Mutations in a minibinder against a bacterial Lrp/AsnC family transcriptional regulator

The target is a bacterial Lrp/AsnC family transcriptional regulator.

Target sequence: MTTIETKILTLLQENARYSAEELAVMVGSDKNTVEATIRGLEQKGAILGYTAVLNPEIIDEDSVSALIEVKVTPQARSGFDSFADRIAAFDEVKAVYLMSGTYDLSIRLEGKTLREISTFVGEKLSSIEGVTSTATHFIMKRYKEDGVSTESANAKNRVLPISE

Starting binder: GLRAEDMTFEFRRLPDGGVQFTFTVRAINEDTGERAEEVETVTLPPLSPDDPPDKEERVDVEFHLHVEDGRLRITLDVIAFWR

Structure prediction before any mutation:
């Protein structure tokens, strides 16, 4: 990767809403070169996509999120990619990682309700052949997400919604 | 007020083909500092030969925090079945 490509990636990782004009000034280039560079980075898969970091306390106070650790059979370990692809295909799944340590996969769900997350585990995840156990940890509070602090933007002491 | 401090939900497939679900909730009464924990485990035995082979496990989890006789209490229900 070139020096200009690295500089542009670093800046976009900080703020993806920088315009091509702003980036050009910051990296000592021109708008057209920056635009072409970004398109090239997208085309070769160096940039996978763009998203917003949302504050769930403002958007939907009743939603929950979870981190799920998954163990699989030794036989399933030979097919992690297809296994992870099936899990990644579920819309509520926001992240899937192959892990070192005790568990094989780590999954992050951006949830709906406690019931919807428990249903996902009990119906979708546990039904996959090769899954031997899971451990779900509900995210009680987010202090920082993708480099963005939520502390100053959050109302303090938000309680995780409880199903009654 | 009453607040859940921690929750976990575990699934385990048993060697006999059955499944086990465990839910743990820990809570605090912020007014008194009292803490409580409830754990519930439900085990589904393996499907019988009479069951359709494509039945899937289902699980519902509900809990409620309340004060009873001045003590923090957790009502926890974990209901599992084949469907």
């Amino acid at each position: 990767m070139t020096t200009i490509e690295t500089k542009i990636l670093t800046l976009l990782q900080e703020n993806a809403r920088y315009s091509a004009e702003e980036l050009a000034v910051m990296v000592g280039s021109d708008k057209n070169t920056v635009e072409a560079t970004i398109r090239g980075l997208e085309q070769k898969g160096a940039i996978l996509g763009y998203t917003a970091v949302l504050n769930p306390e403002i958007i939907d106070e009743d939603s929950v999120s979870a981190l799920i650790e998954v163990k699989v059979t030794p036989q399933a370990r030979s097919g992690f990619d297809s296994f992870a692809d099936r899990i990644a295909a579920f819309d509520e799944v926001k992240a899937v990682y192959l892990m070192s340590g005790t568990y094989d996969l780590s999954i992050r769900l951006e949830g709906k309700t406690l019931r919807e997350i428990s249903t996902f585990v009990g119906e979708k995840l546990s039904s996959i052949e090769g899954v031997t156990s899971t451990a779900t940890h509900f995210i009680m509070k987010r202090y920082k997400e993708d480099g963005v602090s939520t502390e100053s933007a959050n109302a303090k002491n938000r309680v995780l919604p409880i199903s009654e | 007020g009453l607040r859940a401090e921690d929750m976990t939900f575990e699934f385990r497939r048993l060697p006999d083909g059955g499944v086990q679900f465990t839910f743990t909730v820990r809570a605090i009464n912020e007014d008194t500092g009292e803490r409580a924990e409830e754990v519930e485990t439900v085990t589904l035995p393996p499907l019988s030969p009479d069951d359709p082979p494509d039945k899937e496990e289902r699980v519902d989890v509900e809990f409620h925090l309340h004060v009873e006789d001045g003590r923090l209490r957790i009502t926890l229900d974990v209901i599992a079945f084949w469907r």

All structures and binding changes described here are computed predictions, not measurements.

1. The first candidate is Met7Phe/Phe9Leu, in the binder's first strand. Met7 lies against target Phe138 and Met140, and Phe9 against target Ser118, Val121, Thr136 and Phe138. The change seems to do little to predicted binding, so the starting design is kept. Phe7 adds contact with target Leu114, while Leu9 loses Phe138 but keeps its backbone hydrogen bond to Thr136. The gains and losses may cancel.

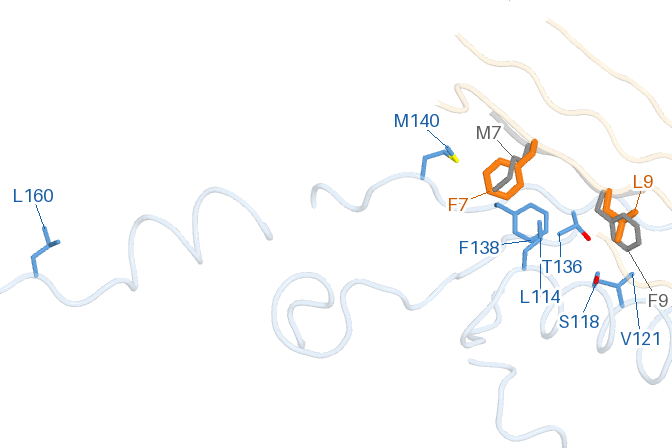
Met7Phe/Phe9Leu near target Leu114, Ser118, Thr136 and Phe138, with old side chains gray, new ones orange and target residues blue. Only one of the repeated predictions is pictured each time, with dashes for its possible hydrogen bonds; the text goes by what most predictions agree on, which may be fewer bonds.

2. Arg13His replaces a first-strand arginine that pairs with target Thr132 and hydrogen-bonds to the backbone of target Ser126. This candidate is predicted to bind more weakly than the starting design and is dropped. It cannot be placed reliably on the target; histidine may be too short to reach Ser126.

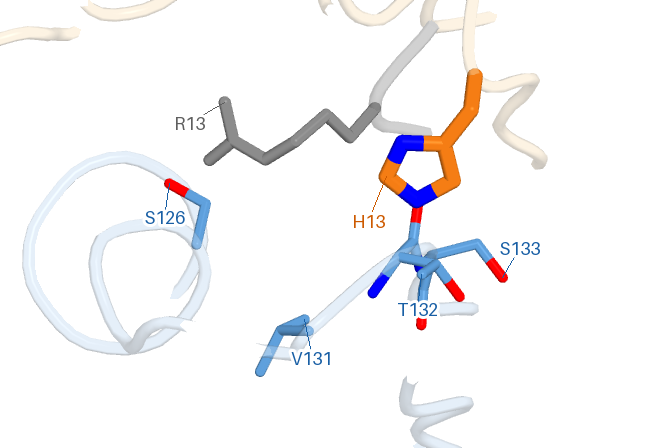
Arg13His, overlaid on the earlier pose, near target Ser126 and Thr132.

3. Phe9Asn/Arg13His/Glu62Lys/Phe63Ser alters the Phe9 and Arg13 contacts together with the fourth strand, where Glu62 grazes target Arg115 and Phe63 meets target Leu114. On this prediction, the mutations would weaken binding, and they are set aside. The bound arrangement is uncertain. Arg13His could account for the decline, though making two aromatic contacts polar may contribute.

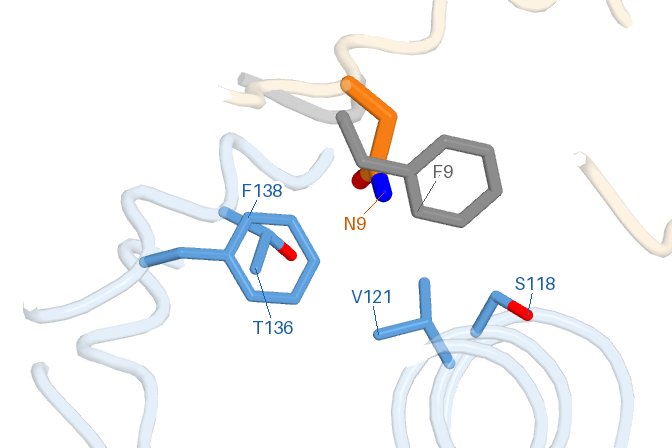
Phe9Asn, overlaid on the earlier pose, near target Ser118, Val121, Thr136 and Phe138.

4. Met7Trp/Phe11His changes the methionine beside target Phe138 and Met140 and the ring resting on target Ser126, Ser133 and Thr134. The candidate is predicted to underperform the starting design and is not kept. No dependable binding geometry emerges. Tryptophan may be too bulky, or histidine too polar, but their effects cannot be separated.

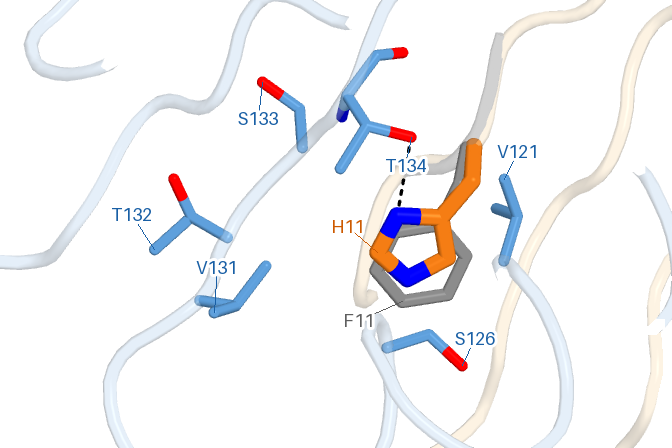
Phe11His beside target Ser126, Ser133 and Thr134.

5. Glu56Arg/Phe63Pro alters the fourth strand, where Glu56 brushes target Glu123 and Phe63 contacts target Leu114. The change seems to help predicted binding, and this becomes the best design so far. Arg56 meets target Ser127, and Pro63 touches both Leu114 and Ile162. Binder Ala4 and Met7 also gain contacts on the target's C-terminal tail. Better tail packing or the removal of a negative charge near Glu123 could explain the gain.

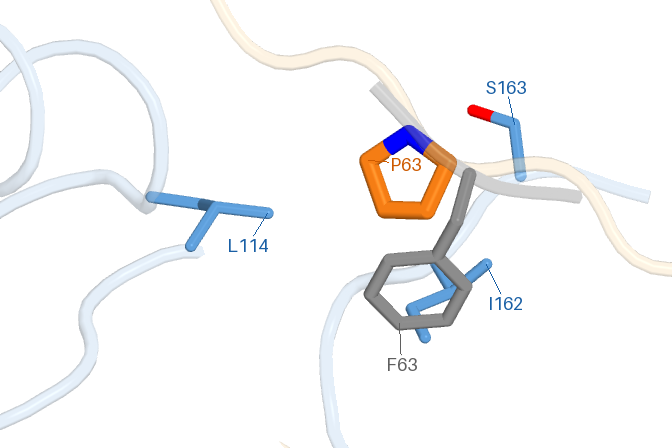
Phe63Pro beside target Leu114, Ile162 and Ser163.

6. Arg13Phe/Arg58Met/Val61Ile/Leu65Lys replaces the arginines bonded to target Ser126 and Glu123, a valine just reaching target Ser118, and a leucine against target Ile162. This candidate is predicted to bind far more weakly than the best design so far and is discarded. Its position on the target is unresolved. Losing both arginines' polar interactions is one plausible cause.

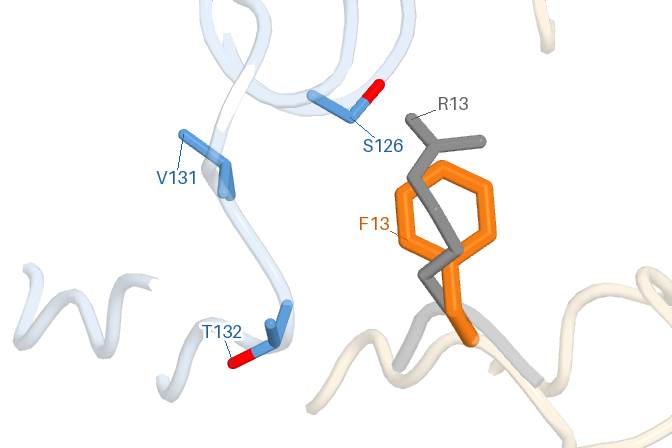
Arg13Phe beside target Ser126, Val131 and Thr132.

7. Glu57Pro removes a fourth-strand glutamate that hydrogen-bonds to target Ser126. On this prediction, the mutation would make binding much stronger, and it is carried forward. Pro57 sits against Gly122 in the target helix, and the backbone of binder Val59 gains a hydrogen bond to target Ser118. Glycine leaves room on a helix surface, which the compact proline ring probably fills while restraining the binder's backbone.

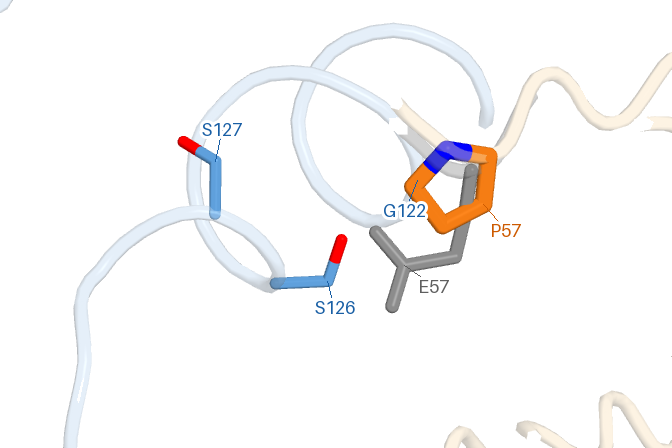
Glu57Pro beside target Gly122, Ser126 and Ser127.

8. Glu40Val/Asp60Val removes two binder acids: Glu40 has no lasting target contact, whereas Asp60 forms a salt bridge with target Arg115. The candidate is predicted to fall far short of the best design so far and is dropped. Neither valine engages the target steadily, and binder Met7, Phe9 and Arg56 lose some packing. The missing salt bridge is the likeliest cause, although Asp60Val is not tested alone.

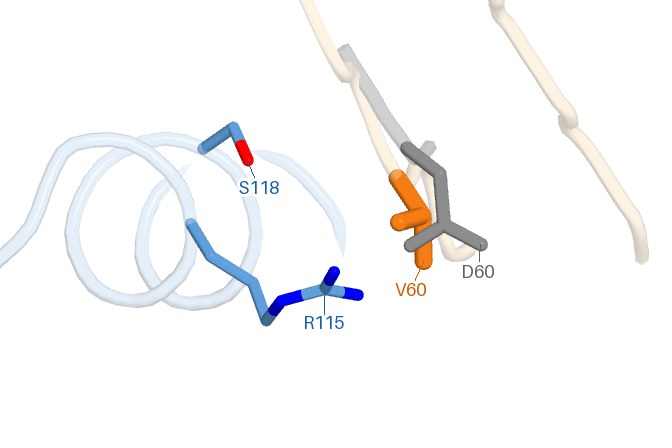
Asp60Val beside target Arg115 and Ser118.

9. Phe11Gln/Arg58Lys changes the ring on target Ser126, Ser133 and Thr134 and the arginine paired with target Glu123. The change seems to hurt predicted binding and is not kept. Lys58 preserves the salt bridge, while Gln11 adds hydrogen bonds to Thr134 but packs only against Ser126. The new bonds may not make up for the ring's broad contact.

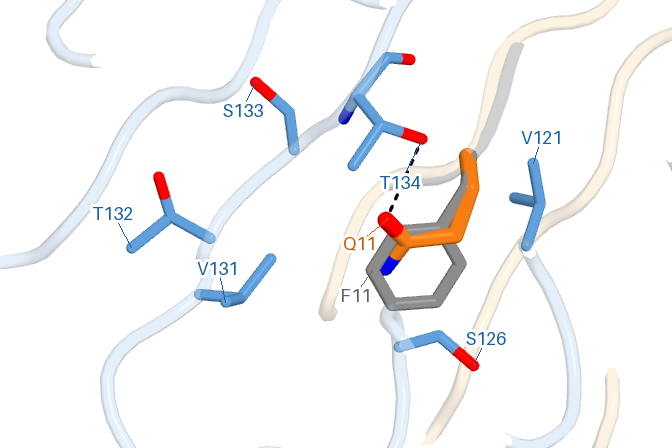
Phe11Gln beside target Ser126, Ser133 and Thr134.

10. Ala4Val/Val25Trp enlarges two binder residues that touch target Ile162, with Ala4 also meeting target Leu160. This candidate is expected to bind much more weakly than the best design so far and is set aside. Val4 now contacts target Met140 and Trp25 target Leu114, while binder Met7 loses target Leu160 and Pro161. The added bulk probably displaces the target's tail.

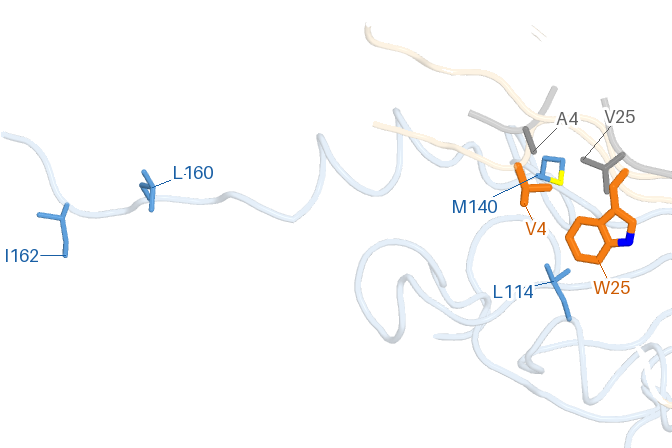
Ala4Val/Val25Trp among target Leu114, Met140, Leu160 and Ile162.

11. Arg3Glu/Asp6Pro/Met7Ala/Val25Met alters the same region. Binder Arg3 and Asp6 skim the target's tail, Val25 touches its Ile162, and Met7 nestles among target Leu114, Phe138, Leu160, Pro161 and Ile162. On this prediction, the mutations would make binding far weaker, and none is retained. Pro6 reaches Leu114 and Phe138, but Ala7 makes only glancing contact, and Glu3 and Met25 make none that persists. Removing methionine from this hydrophobic cluster is a likely contributor.

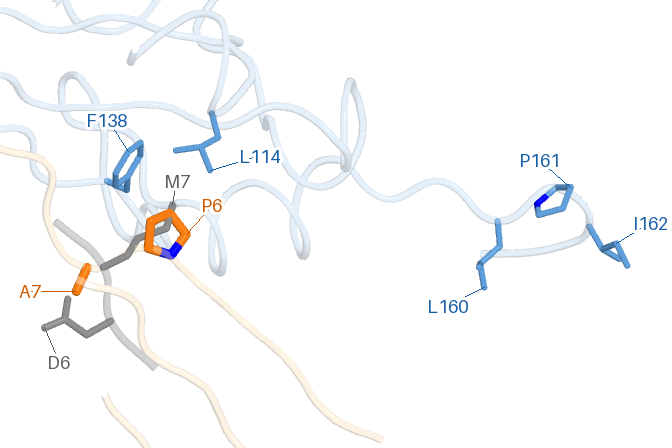
Asp6Pro/Met7Ala near target Leu114, Phe138, Leu160 and Ile162.

12. Val39Thr/Leu65Ser changes a third-strand valine with no steady target contact and a leucine that touches target Ile162 and pairs with the backbone of target Ser163. The candidate is predicted to outperform the best design so far and replaces it. Ser65 keeps both interactions, Thr39 stays off the interface, and binder Val61 gains packing against target Leu114 and Ser118. Contacts at the mutated positions do not explain the gain.

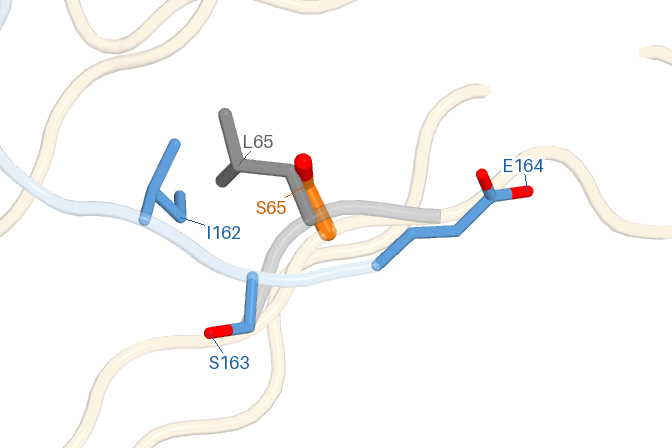
Leu65Ser beside target Ile162, Ser163 and Glu164.

13. Ala4Phe/Arg13Tyr/Asp60Tyr/Arg83His replaces the alanine against target Leu160 and Ile162, the arginine bonded to the backbone of target Ser126 and Val131, and salt-bridge partners of target Arg115 and Glu123. The change seems to hurt predicted binding greatly and is discarded. The modelled complex is too uncertain to assign contacts. Crowding at the tail and lost polar interactions could both contribute.

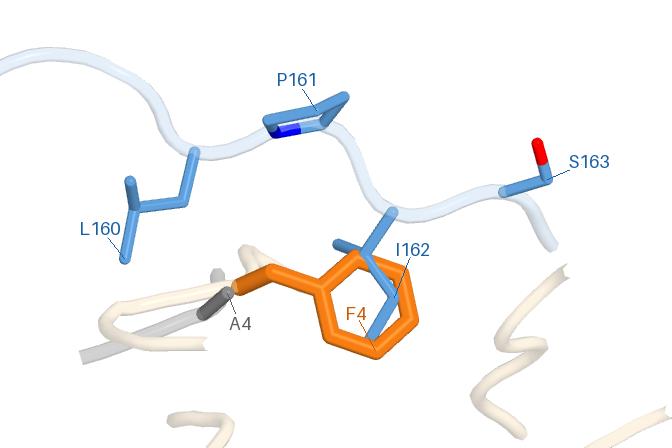
Ala4Phe, overlaid on the earlier pose, near target Leu160 and Ile162.

14. In Ala4Gly/Asp6Ile/Phe11Met/Glu62Lys, the original Ala4 rests on the target's tail, Asp6 and Glu62 graze it, and Phe11 covers target Ser126, Ser133 and Thr134. This candidate is predicted to bind far more weakly than the best design so far and is dropped. Gly4 and Lys62 lack steady contacts, and Met11 packs against target Val121 and Ser126. Ile6 takes over target Leu114 and Phe138 from binder Met7. Displacement of Met7 or loss of the Phe11 ring may be responsible.

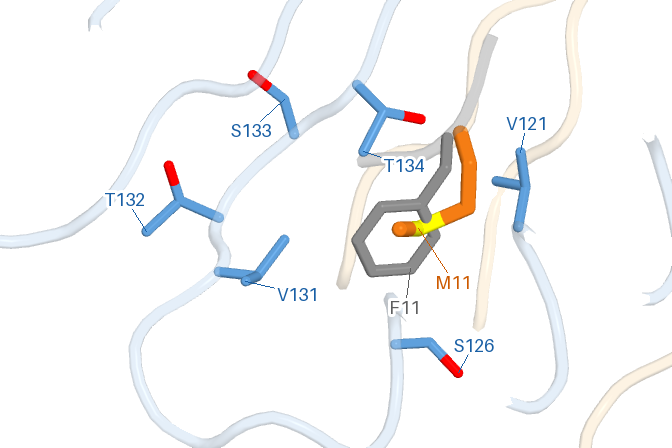
Phe11Met beside target Val121, Ser126 and Thr134.

15. Asp6Ser/Phe9Leu/Arg58Tyr/Ser65Leu spans the first and fourth strands. Asp6 brushes target Leu160, and Phe9 contacts target Ser118, Val121 and Thr136. Arg58 pairs with target Glu123 but lies near target Arg115, and Ser65 meets target Ile162 and Ser163. On this prediction, the mutations would strengthen binding, and all are carried forward. Ser6 grazes target Met140, Leu9 keeps Ser118 and the Thr136 backbone bond, Tyr58 lies against Glu123, and Leu65 retains Ile162. Binder Ala4 loses its tail contacts, while Met7 gains a backbone hydrogen bond with target Phe138. Longer strand pairing or relief of repulsion from Arg115 may outweigh the lost salt bridge.

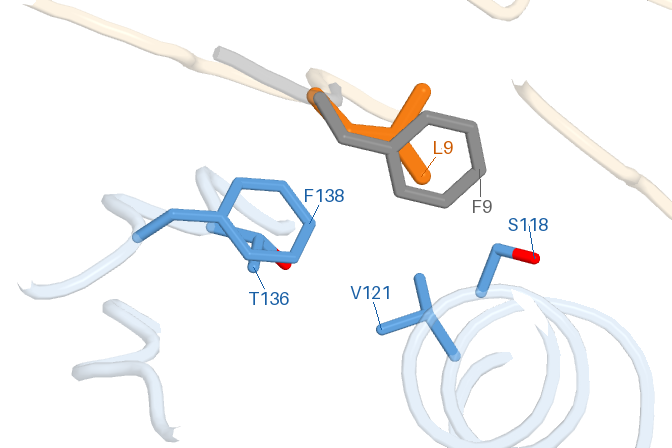
Phe9Leu beside target Ser118, Val121, Thr136 and Phe138.

16. Pro57Leu/Arg83His changes two partners of target Glu123: Pro57 now bonds to it through the backbone, and Arg83 through a salt bridge. The candidate is predicted to perform about like the best design so far, which stays in place. Leu57 keeps the backbone bond and contacts target Gly122, Ser126 and Ser127, while His83 hydrogen-bonds to Glu123. The added contacts may offset the loss of the salt bridge and of packing by binder Phe21 and Arg56.

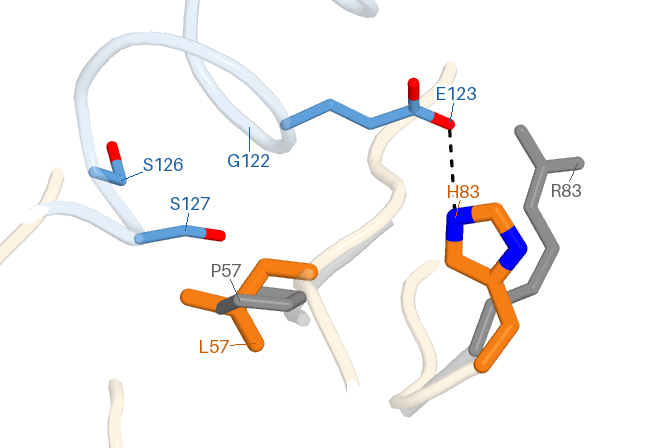
Pro57Leu/Arg83His near target Gly122, Glu123, Ser126 and Ser127.

The best design overall is candidate 15, which differs from the start by Asp6Ser/Phe9Leu/Val39Thr/Glu56Arg/Glu57Pro/Arg58Tyr/Phe63Pro. It is predicted to bind far better than the starting design, with a confidently modelled interface.

Final binder: GLRAESMTLEFRRLPDGGVQFTFTVRAINEDTGERAEETETVTLPPLSPDDPPDKRPYVDVEPHLHVEDGRLRITLDVIAFWR

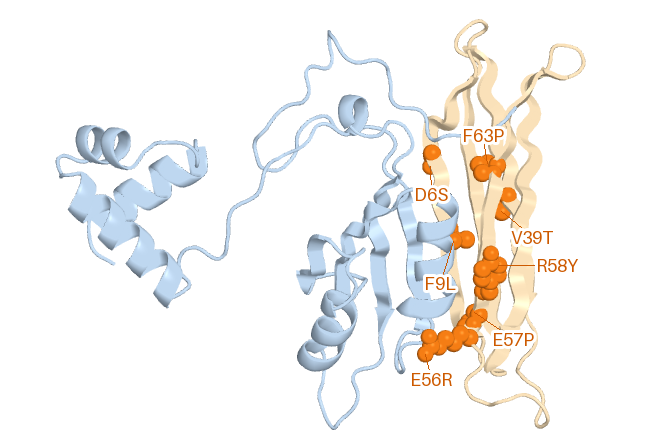
The final complex, with the target pale blue, the binder pale orange and side chains that differ from the start as orange spheres.

The predictions favor a binder whose first strand pairs, through the backbone at positions 7, 9, 11 and 13, with the target strand from Thr132 to Phe138. Arginine is preferred at 13, where it reaches the backbone of target Ser126. Combined mutations suggest keeping phenylalanine at 11, methionine or perhaps phenylalanine at 7, and leucine or phenylalanine at 9.

Along the target helix, the clearest preference is for proline over glutamate at binder position 57, near target Gly122; leucine also appears tolerated. The favored design pairs Asp60 with target Arg115 and surrounds target Glu123 with Arg56, Tyr58 and Arg83. Its compact, nonpolar Val61 and Pro63 cover target Leu114, with Pro63 also reaching Ile162, while position 65 accepts leucine or serine.

The predictions argue against replacing binder Arg13. Less directly, because these changes occur only in combination, they also disfavor removing the Asp60 charge or the Phe11 ring, shrinking or displacing Met7, and adding bulk at positions 4 and 25 near the target's tail.